Working through mutations in a minibinder for a WYL domain-containing protein

The target is a WYL domain-containing protein from Eubacteriales, or possibly one domain of it: MIDYVLRYSYKNKKPITLIYQKQLEVSQRRIKVIQLGDKMVQGYCYEKKAIRNFKTDHILAAFIPGLINTTYGKGDCNRPV

The starting binder, our first lead, has 69 residues: MSKKEIKELLRRLADEMLDEAERRGEGAREKMPAHIIEGAIRTIVRNSSSAEEAIRRFRRFFELVLALQ

Computed backbone of the complex, before any changes:
């Protein structure tokens, strides 16, 4: 599901929200994905007002804005049942 | 503590935090389905050097997700 949200941002040029694990803390980042790599995502980070690189294996969760309570069932359910 | 043990600790912590948030009427289970919690636990434990670090990171993750619109 994280991969789906990253690709959505890349294809549609729309911002998404990451919950990202940095060395010292966990933070929320709004980004627009510019490039998808194997182990790294490059995106414009709205908080930093700059392009930043995000390690894929440090992303804790990803969300499309406004769809958090309905979006990422594995495409089949709206709740974790 | 092994990484397996830290994951179990975080699962118990997550259950407690979900129960508390539901008592407050915050809709935590809707914002935080089980697959999101489990994925976050795996990533946190993989990248944490101690149980204390993992707990701190998980509590922050939970707070951030719960606050999302």
């Amino acid at each position: 599901m994280i991969d789906y949200v990253l690709r959505y941002s890349y294809k549609n040029k729309k911002p998404i929200t990451l919950i990202y694990q940095k060395q010292l803390e966990v933070s929320q980042r709004r980004i627009k994905v510019i490039q998808l790599g194997d182990k790294m995502v490059q995106g414009y980070c709205y908080e930093k007002k700059a392009i930043r690189n995000f390690k894929t294996d440090h992303i804790l969760a990803a969300f499309i804005p406004g769809l958090i309570n309905t979006t990422y069932g594995k495409g089949d359910c709206n709740r974790p049942v | 503590m092994s990484k397996k043990e830290i994951k179990e600790l975080l699962r118990r912590l997550a259950d407690e935090m979900l129960d508390e948030a539901e008592r407050r009427g915050e809709g935590a289970r809707e914002k935080m389905p089980a697959h999101i919690i489990e994925g976050a636990i795996r990533t946190i434990v993989r990248n944490s050097s101690s149980a204390e670090e993992a707990i701190r990171r998980f509590r922050r993750f939970f707070e951030l997700v719960l606050a999302l619109q």

The binder's second and third helices lie against target strands bearing I19, V26, L60 and F63, with loops at the edges. All structures and outcomes here are computed rather than measured. Residues belong to the binder unless identified as the target's, and a candidate replaces the current lead only by improving on it.

Problem: Is N47S+F61Y+L64Q predicted to be a poorer binder than the current lead?

Solution: Yes, far poorer. In the lead, N47 hydrogen-bonds to the target's D57 backbone, while F61 and L64 cover target I19, V26 and L60. The candidate cannot be placed reliably. Polar groups may suit this greasy patch badly, though no mutation is isolated.

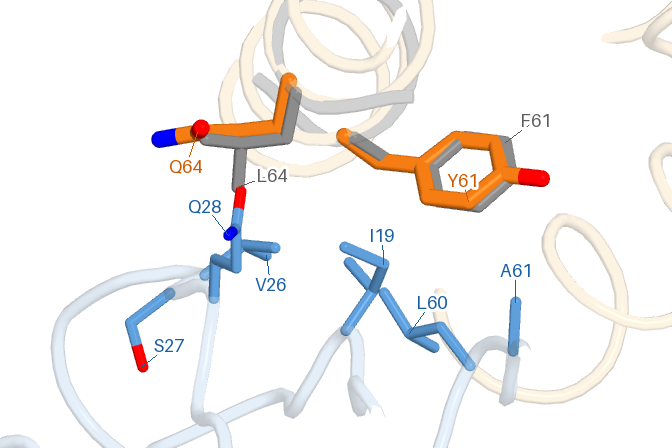
F61Y+L64Q overlaid on the lead's pose, with old side chains gray, new ones orange, and target residues including I19, V26 and L60 blue. The close-ups each come from a single predicted structure, whose polar contacts are dashed; the text follows the consensus of the predictions, so the two can differ.

Problem: I'm worried L68P might wreck binding. Should I be?

Solution: Yes, binding is predicted to worsen greatly. L68 rests against target F63 and I68, whereas proline only grazes target Q28. The binder shifts and I36 and N47 lose their contacts, suggesting that position 68 is an anchor.

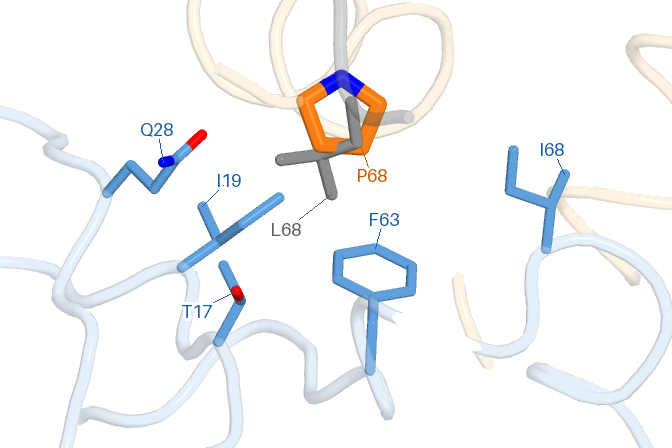
L68P beside target Q28, F63 and I68.

Problem: Rank E30Q+R60Y against the current lead: which is expected to bind more strongly?

Solution: The lead is predicted to be stronger. Residue 30 trades faint contact with target I68 and N69 for target Y72, and Y60 leans on target V26 as arginine did. H35 gains target M1. These contacts do not explain the decline.

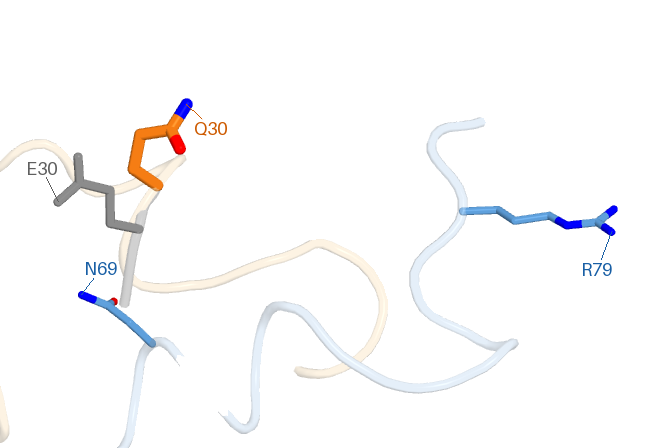
E30Q near target N69 and R79.

Problem: Is E30Q alone a poorer predicted binder than the current lead?

Solution: No, an equivalent one. Either side chain merely skims the target loop around I68 and N69. This points to R60Y as the likely liability in the previous pair.

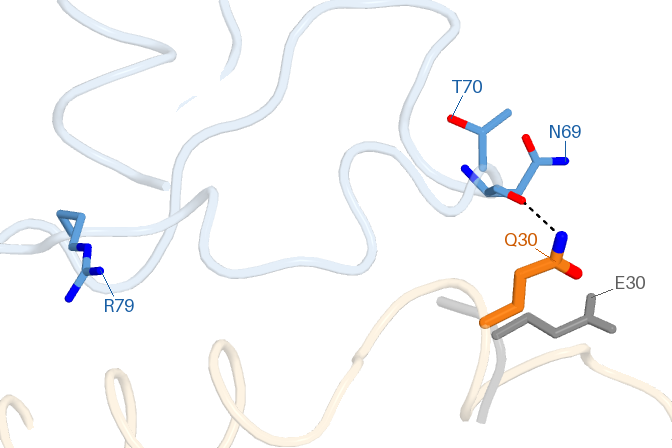
E30Q near target N69, T70 and R79.

Problem: Should I worry that H35A+F61W+L64R might wreck binding?

Solution: Yes, predicted binding falls sharply. No dependable pose emerges. H35 had only light contacts, but F61 and L64 sat on the hydrophobic patch around target I19, where extra bulk and charge may fit poorly.

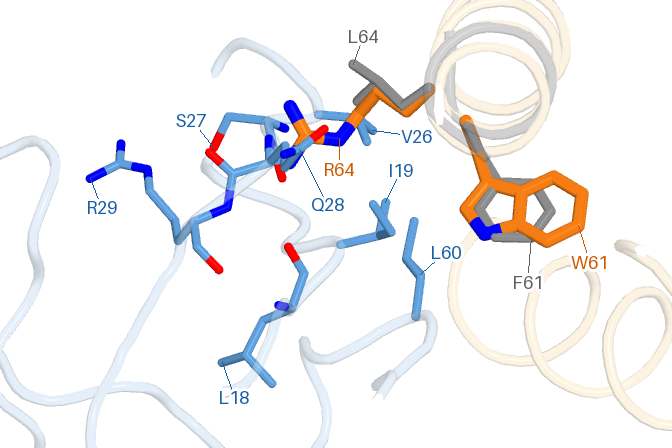
F61W+L64R overlaid on the lead's pose, near target I19, V26 and L60.

Problem: Which is expected to bind more strongly, I36M+G39H+L68M or the current lead?

Solution: The candidate is predicted to be stronger and becomes the lead. M36 keeps target F63 and adds its neighbour A61, while M68 meets target T17 and F63 in place of target F63 and I68. Where glycine had no lasting contact, H39 lies against target I2 and L60 and hydrogen-bonds to the target's I59 backbone. Filling that space plausibly helps, but the mutations are not separated.

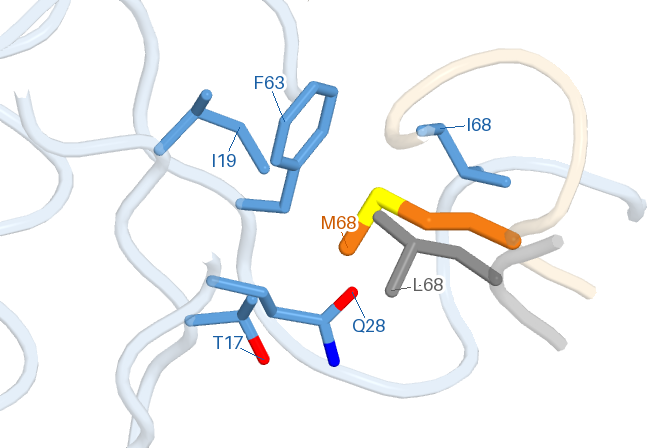
L68M among target T17, F63 and I68.

Problem: Is D15R+H39N predicted to bind more poorly than the current lead?

Solution: Yes, more poorly. Residue 15 has no steady contact in either form. N39 hydrogen-bonds to the target's L60 backbone but gives up histidine's original bond and its packing against target I2 and L60. Losing the ring is the likelier cause.

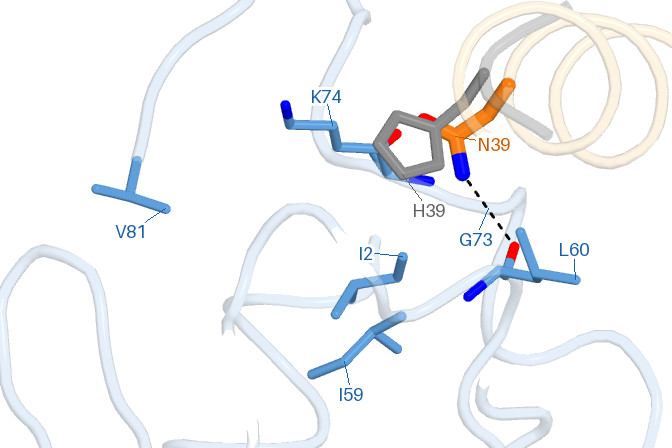
H39N near target I2, I59 and L60.

Problem: I'm worried A40R might spoil binding. Should I be?

Solution: Yes, a large loss is predicted. A40 sits just within reach of target L60, and with arginine the binder finds no convincing placement. There is probably too little room for a long, charged side chain.

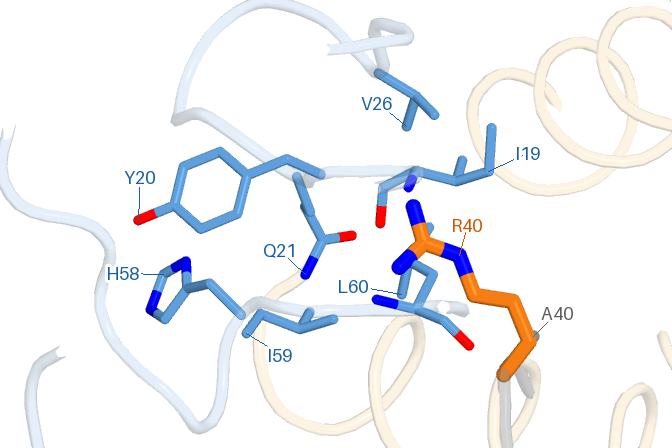
A40R overlaid on the lead's pose, near target I19, Q21 and L60.

Problem: Rank I44Y+S48P+R57F against the current lead: which has stronger predicted binding?

Solution: The lead, by far. Its I44 touches target L60, S48 brushes target Q21, and R57 hydrogen-bonds to target Q21 and the target's Q23 backbone. Phenylalanine cannot make those bonds, and tyrosine may crowd the interface, but the new pose is too uncertain to tell.

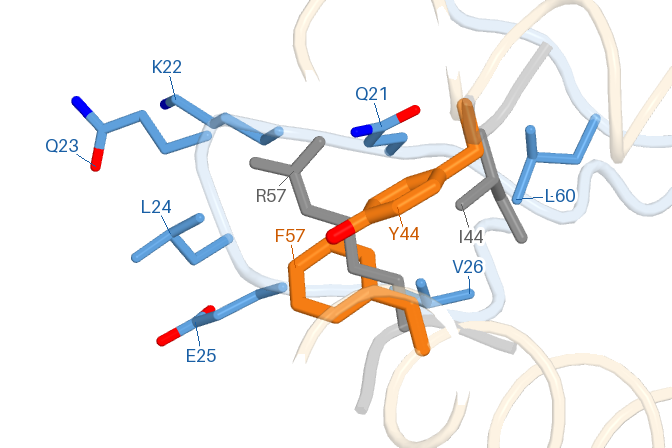
I44Y+R57F near target Q21, Q23 and L60.

Problem: Is T43V a poorer predicted binder than the current lead?

Solution: No, an equivalent one, so T43 stays. Similarly shaped valine keeps contact with target H58 and L60. Residues 43 and 57 lose hydrogen bonds to target Q21, perhaps offset by A40 settling against target L60.

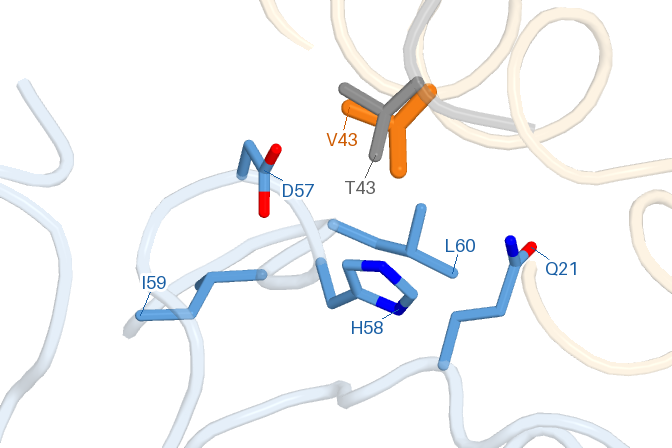
T43V beside target Q21, H58 and L60.

Problem: Should I worry about what P33W+T43W+R46Y does to binding?

Solution: Yes, it is predicted to be much weaker, with no trustworthy pose. P33 had no steady contact, T43 lay against target H58 and L60, and R46 bonded to the target's D57 backbone. Crowding by W43 is one possible explanation.

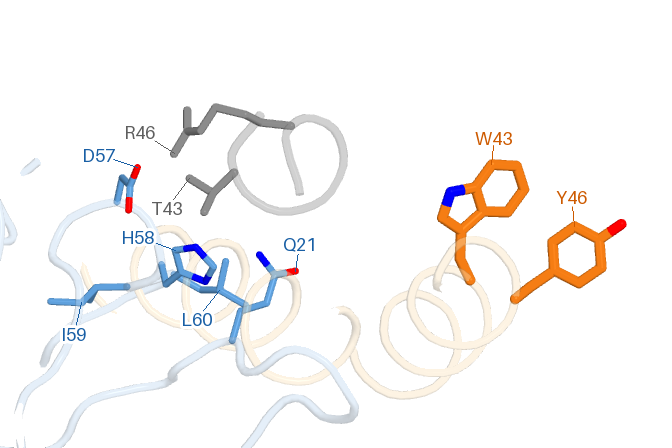
T43W+R46Y overlaid on the lead's pose, near target D57, H58 and L60.

Problem: Which is expected to bind more strongly, L64I or the current lead?

Solution: Neither; they look equivalent, and L64 stays. Isoleucine keeps target I19, V26 and S27 and also reaches target Q28. A hydrophobic side chain of equal size seems to serve equally well.

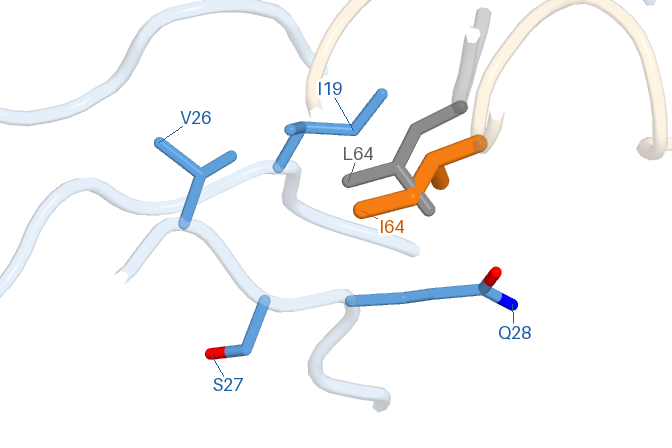
L64I against target I19, V26, S27 and Q28.

Problem: Is A40M+T43R+N47T predicted to be a poorer binder than the current lead?

Solution: Yes, much poorer. M40 presses on target L60, which alanine only grazed. R43 and T47 leave target H58 and hydrogen-bond to the target's D57 backbone and Q21 respectively, while R46 loses its bond. The new contacts may not repay the cost of fitting larger residues at 40 and 43.

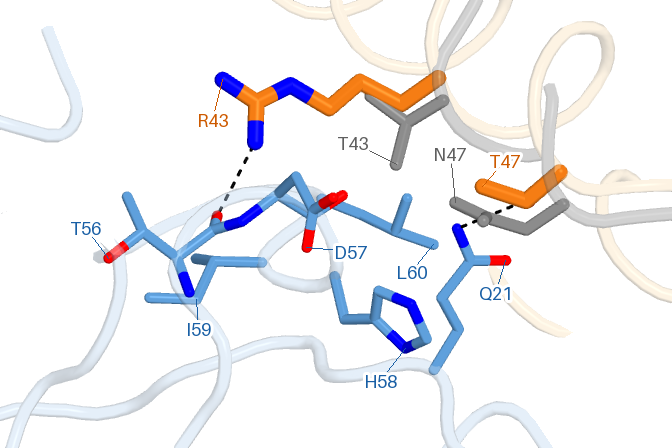
T43R+N47T near target Q21, D57 and H58.

Problem: I'm worried H39R+L64V+Q69R might wreck binding. Should I be?

Solution: Yes, predicted binding drops steeply. R39 keeps target I2 but loses target L60 and the backbone bond. Shorter V64 keeps target I19 but exchanges target V26 and S27 for target Q28, and residue 69 remains peripheral. Loosening both helices probably explains the drop.

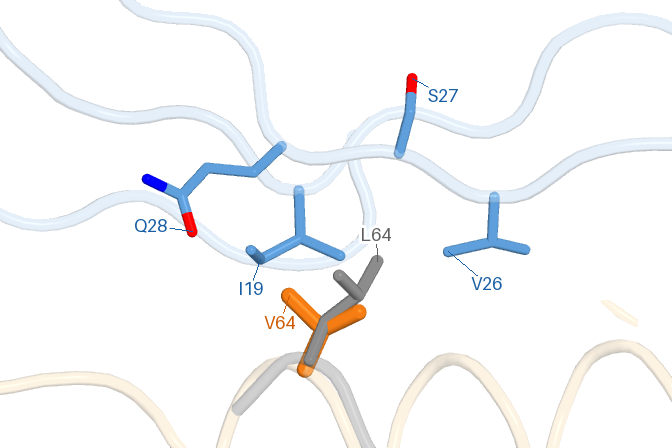
L64V beside target I19, V26, S27 and Q28.

Problem: Rank E53D against the current lead: which has stronger predicted binding?

Solution: The candidate appears stronger and becomes the lead. E53 brushed target Q23, while the shorter aspartate has no steady contact, and R57 stops packing against target Q21. The contacts leave this gain unexplained.

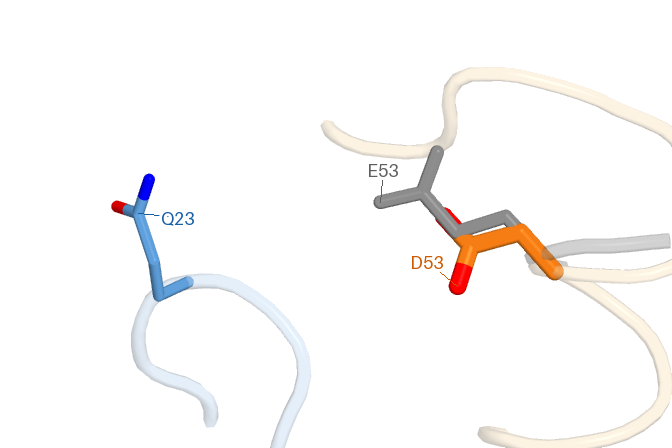
E53D near target Q23.

Problem: Is T43V+R57A a poorer predicted binder than the current lead?

Solution: No, a better one, and both mutations are kept. V43 retains target H58 and L60, while A57 gives up arginine's hydrogen bonds to target Q21 and Q23. D53 now meets target L24, and H39 reaches target V81. Since T43V alone was neutral on the earlier lead, trimming R57 may let the binder settle, by itself or together with valine.

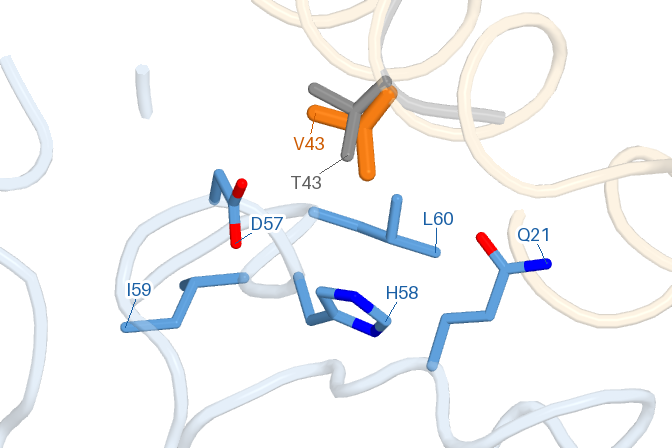
T43V beside target Q21, H58 and L60.

Problem: Should I worry that H35W+H39V+R60E might spoil binding?

Solution: Yes, binding is predicted to worsen greatly. The binder repositions: residue 35 moves from target P80 and V81 to target L24, E25 and V26, V39 loses histidine's contacts, and E60 leaves target V26. The histidines may help orient the binder, although the charge reversal could also matter.

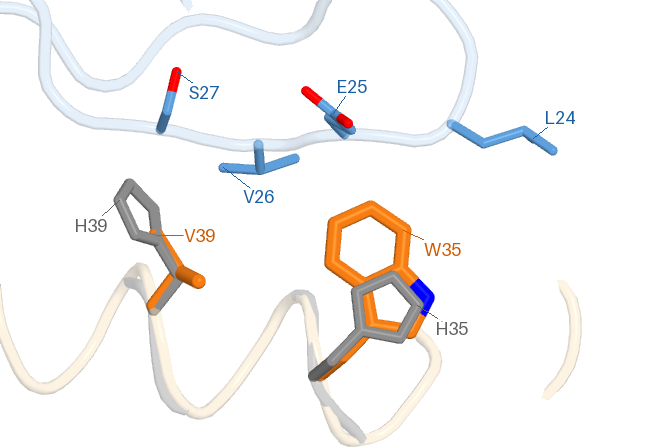
H35W+H39V near target L24, E25 and V26, with the old binder overlaid on the new pose.

Problem: Which is expected to bind more strongly, R46E or the current lead?

Solution: Neither; they look equivalent, so R46 stays. In this lead arginine only grazes target D57, and glutamate makes no lasting contact, so there seems little to lose.

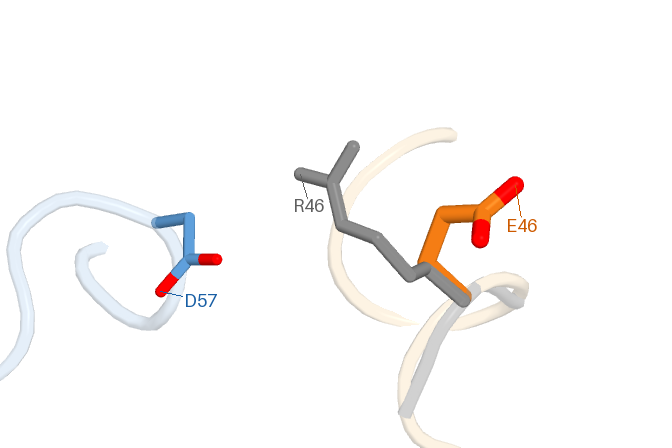
R46E near target D57.

The best design carries I36M+G39H+T43V+E53D+R57A+L68M and is predicted to bind far better than the start, with a confidently modelled interface: MSKKEIKELLRRLADEMLDEAERRGEGAREKMPAHMIEHAIRVIVRNSSSAEDAIRAFRRFFELVLAMQ

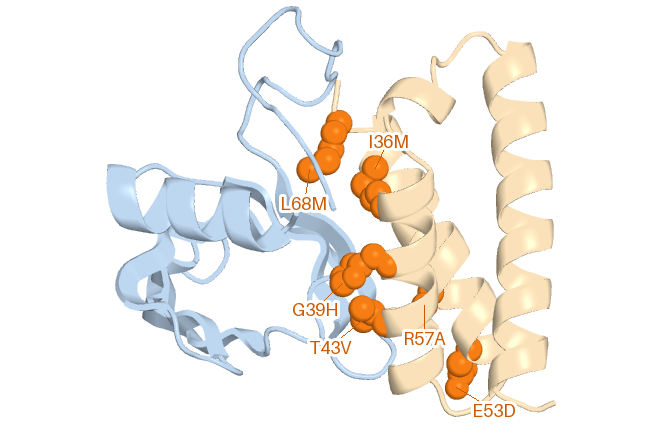
The final complex, with the target pale blue, the binder pale orange and side chains that differ from the start as orange spheres.

The predictions favor hydrophobic cover for the target's strands: V43, I44 and F61 over target L60, leucine or isoleucine at 64 over target I19 and V26, and M36, V65 and M68 around target F63. They favor histidine at 39, which combines packing with a backbone hydrogen bond, while H35 meets target P80 and V81. Small residues appear to suit 40 and 43, and arginine seems preferable to tyrosine at 60. Aspartate at 53 is favored, as is alanine at 57 alongside V43, whereas 30 and 46 tolerate the changes tried.

The predictions argue most directly against arginine at 40 and proline at 68. On the less certain evidence of combined mutations, they also discourage replacing H39, enlarging 43, 44 or 61, and putting a polar or charged side chain at 64.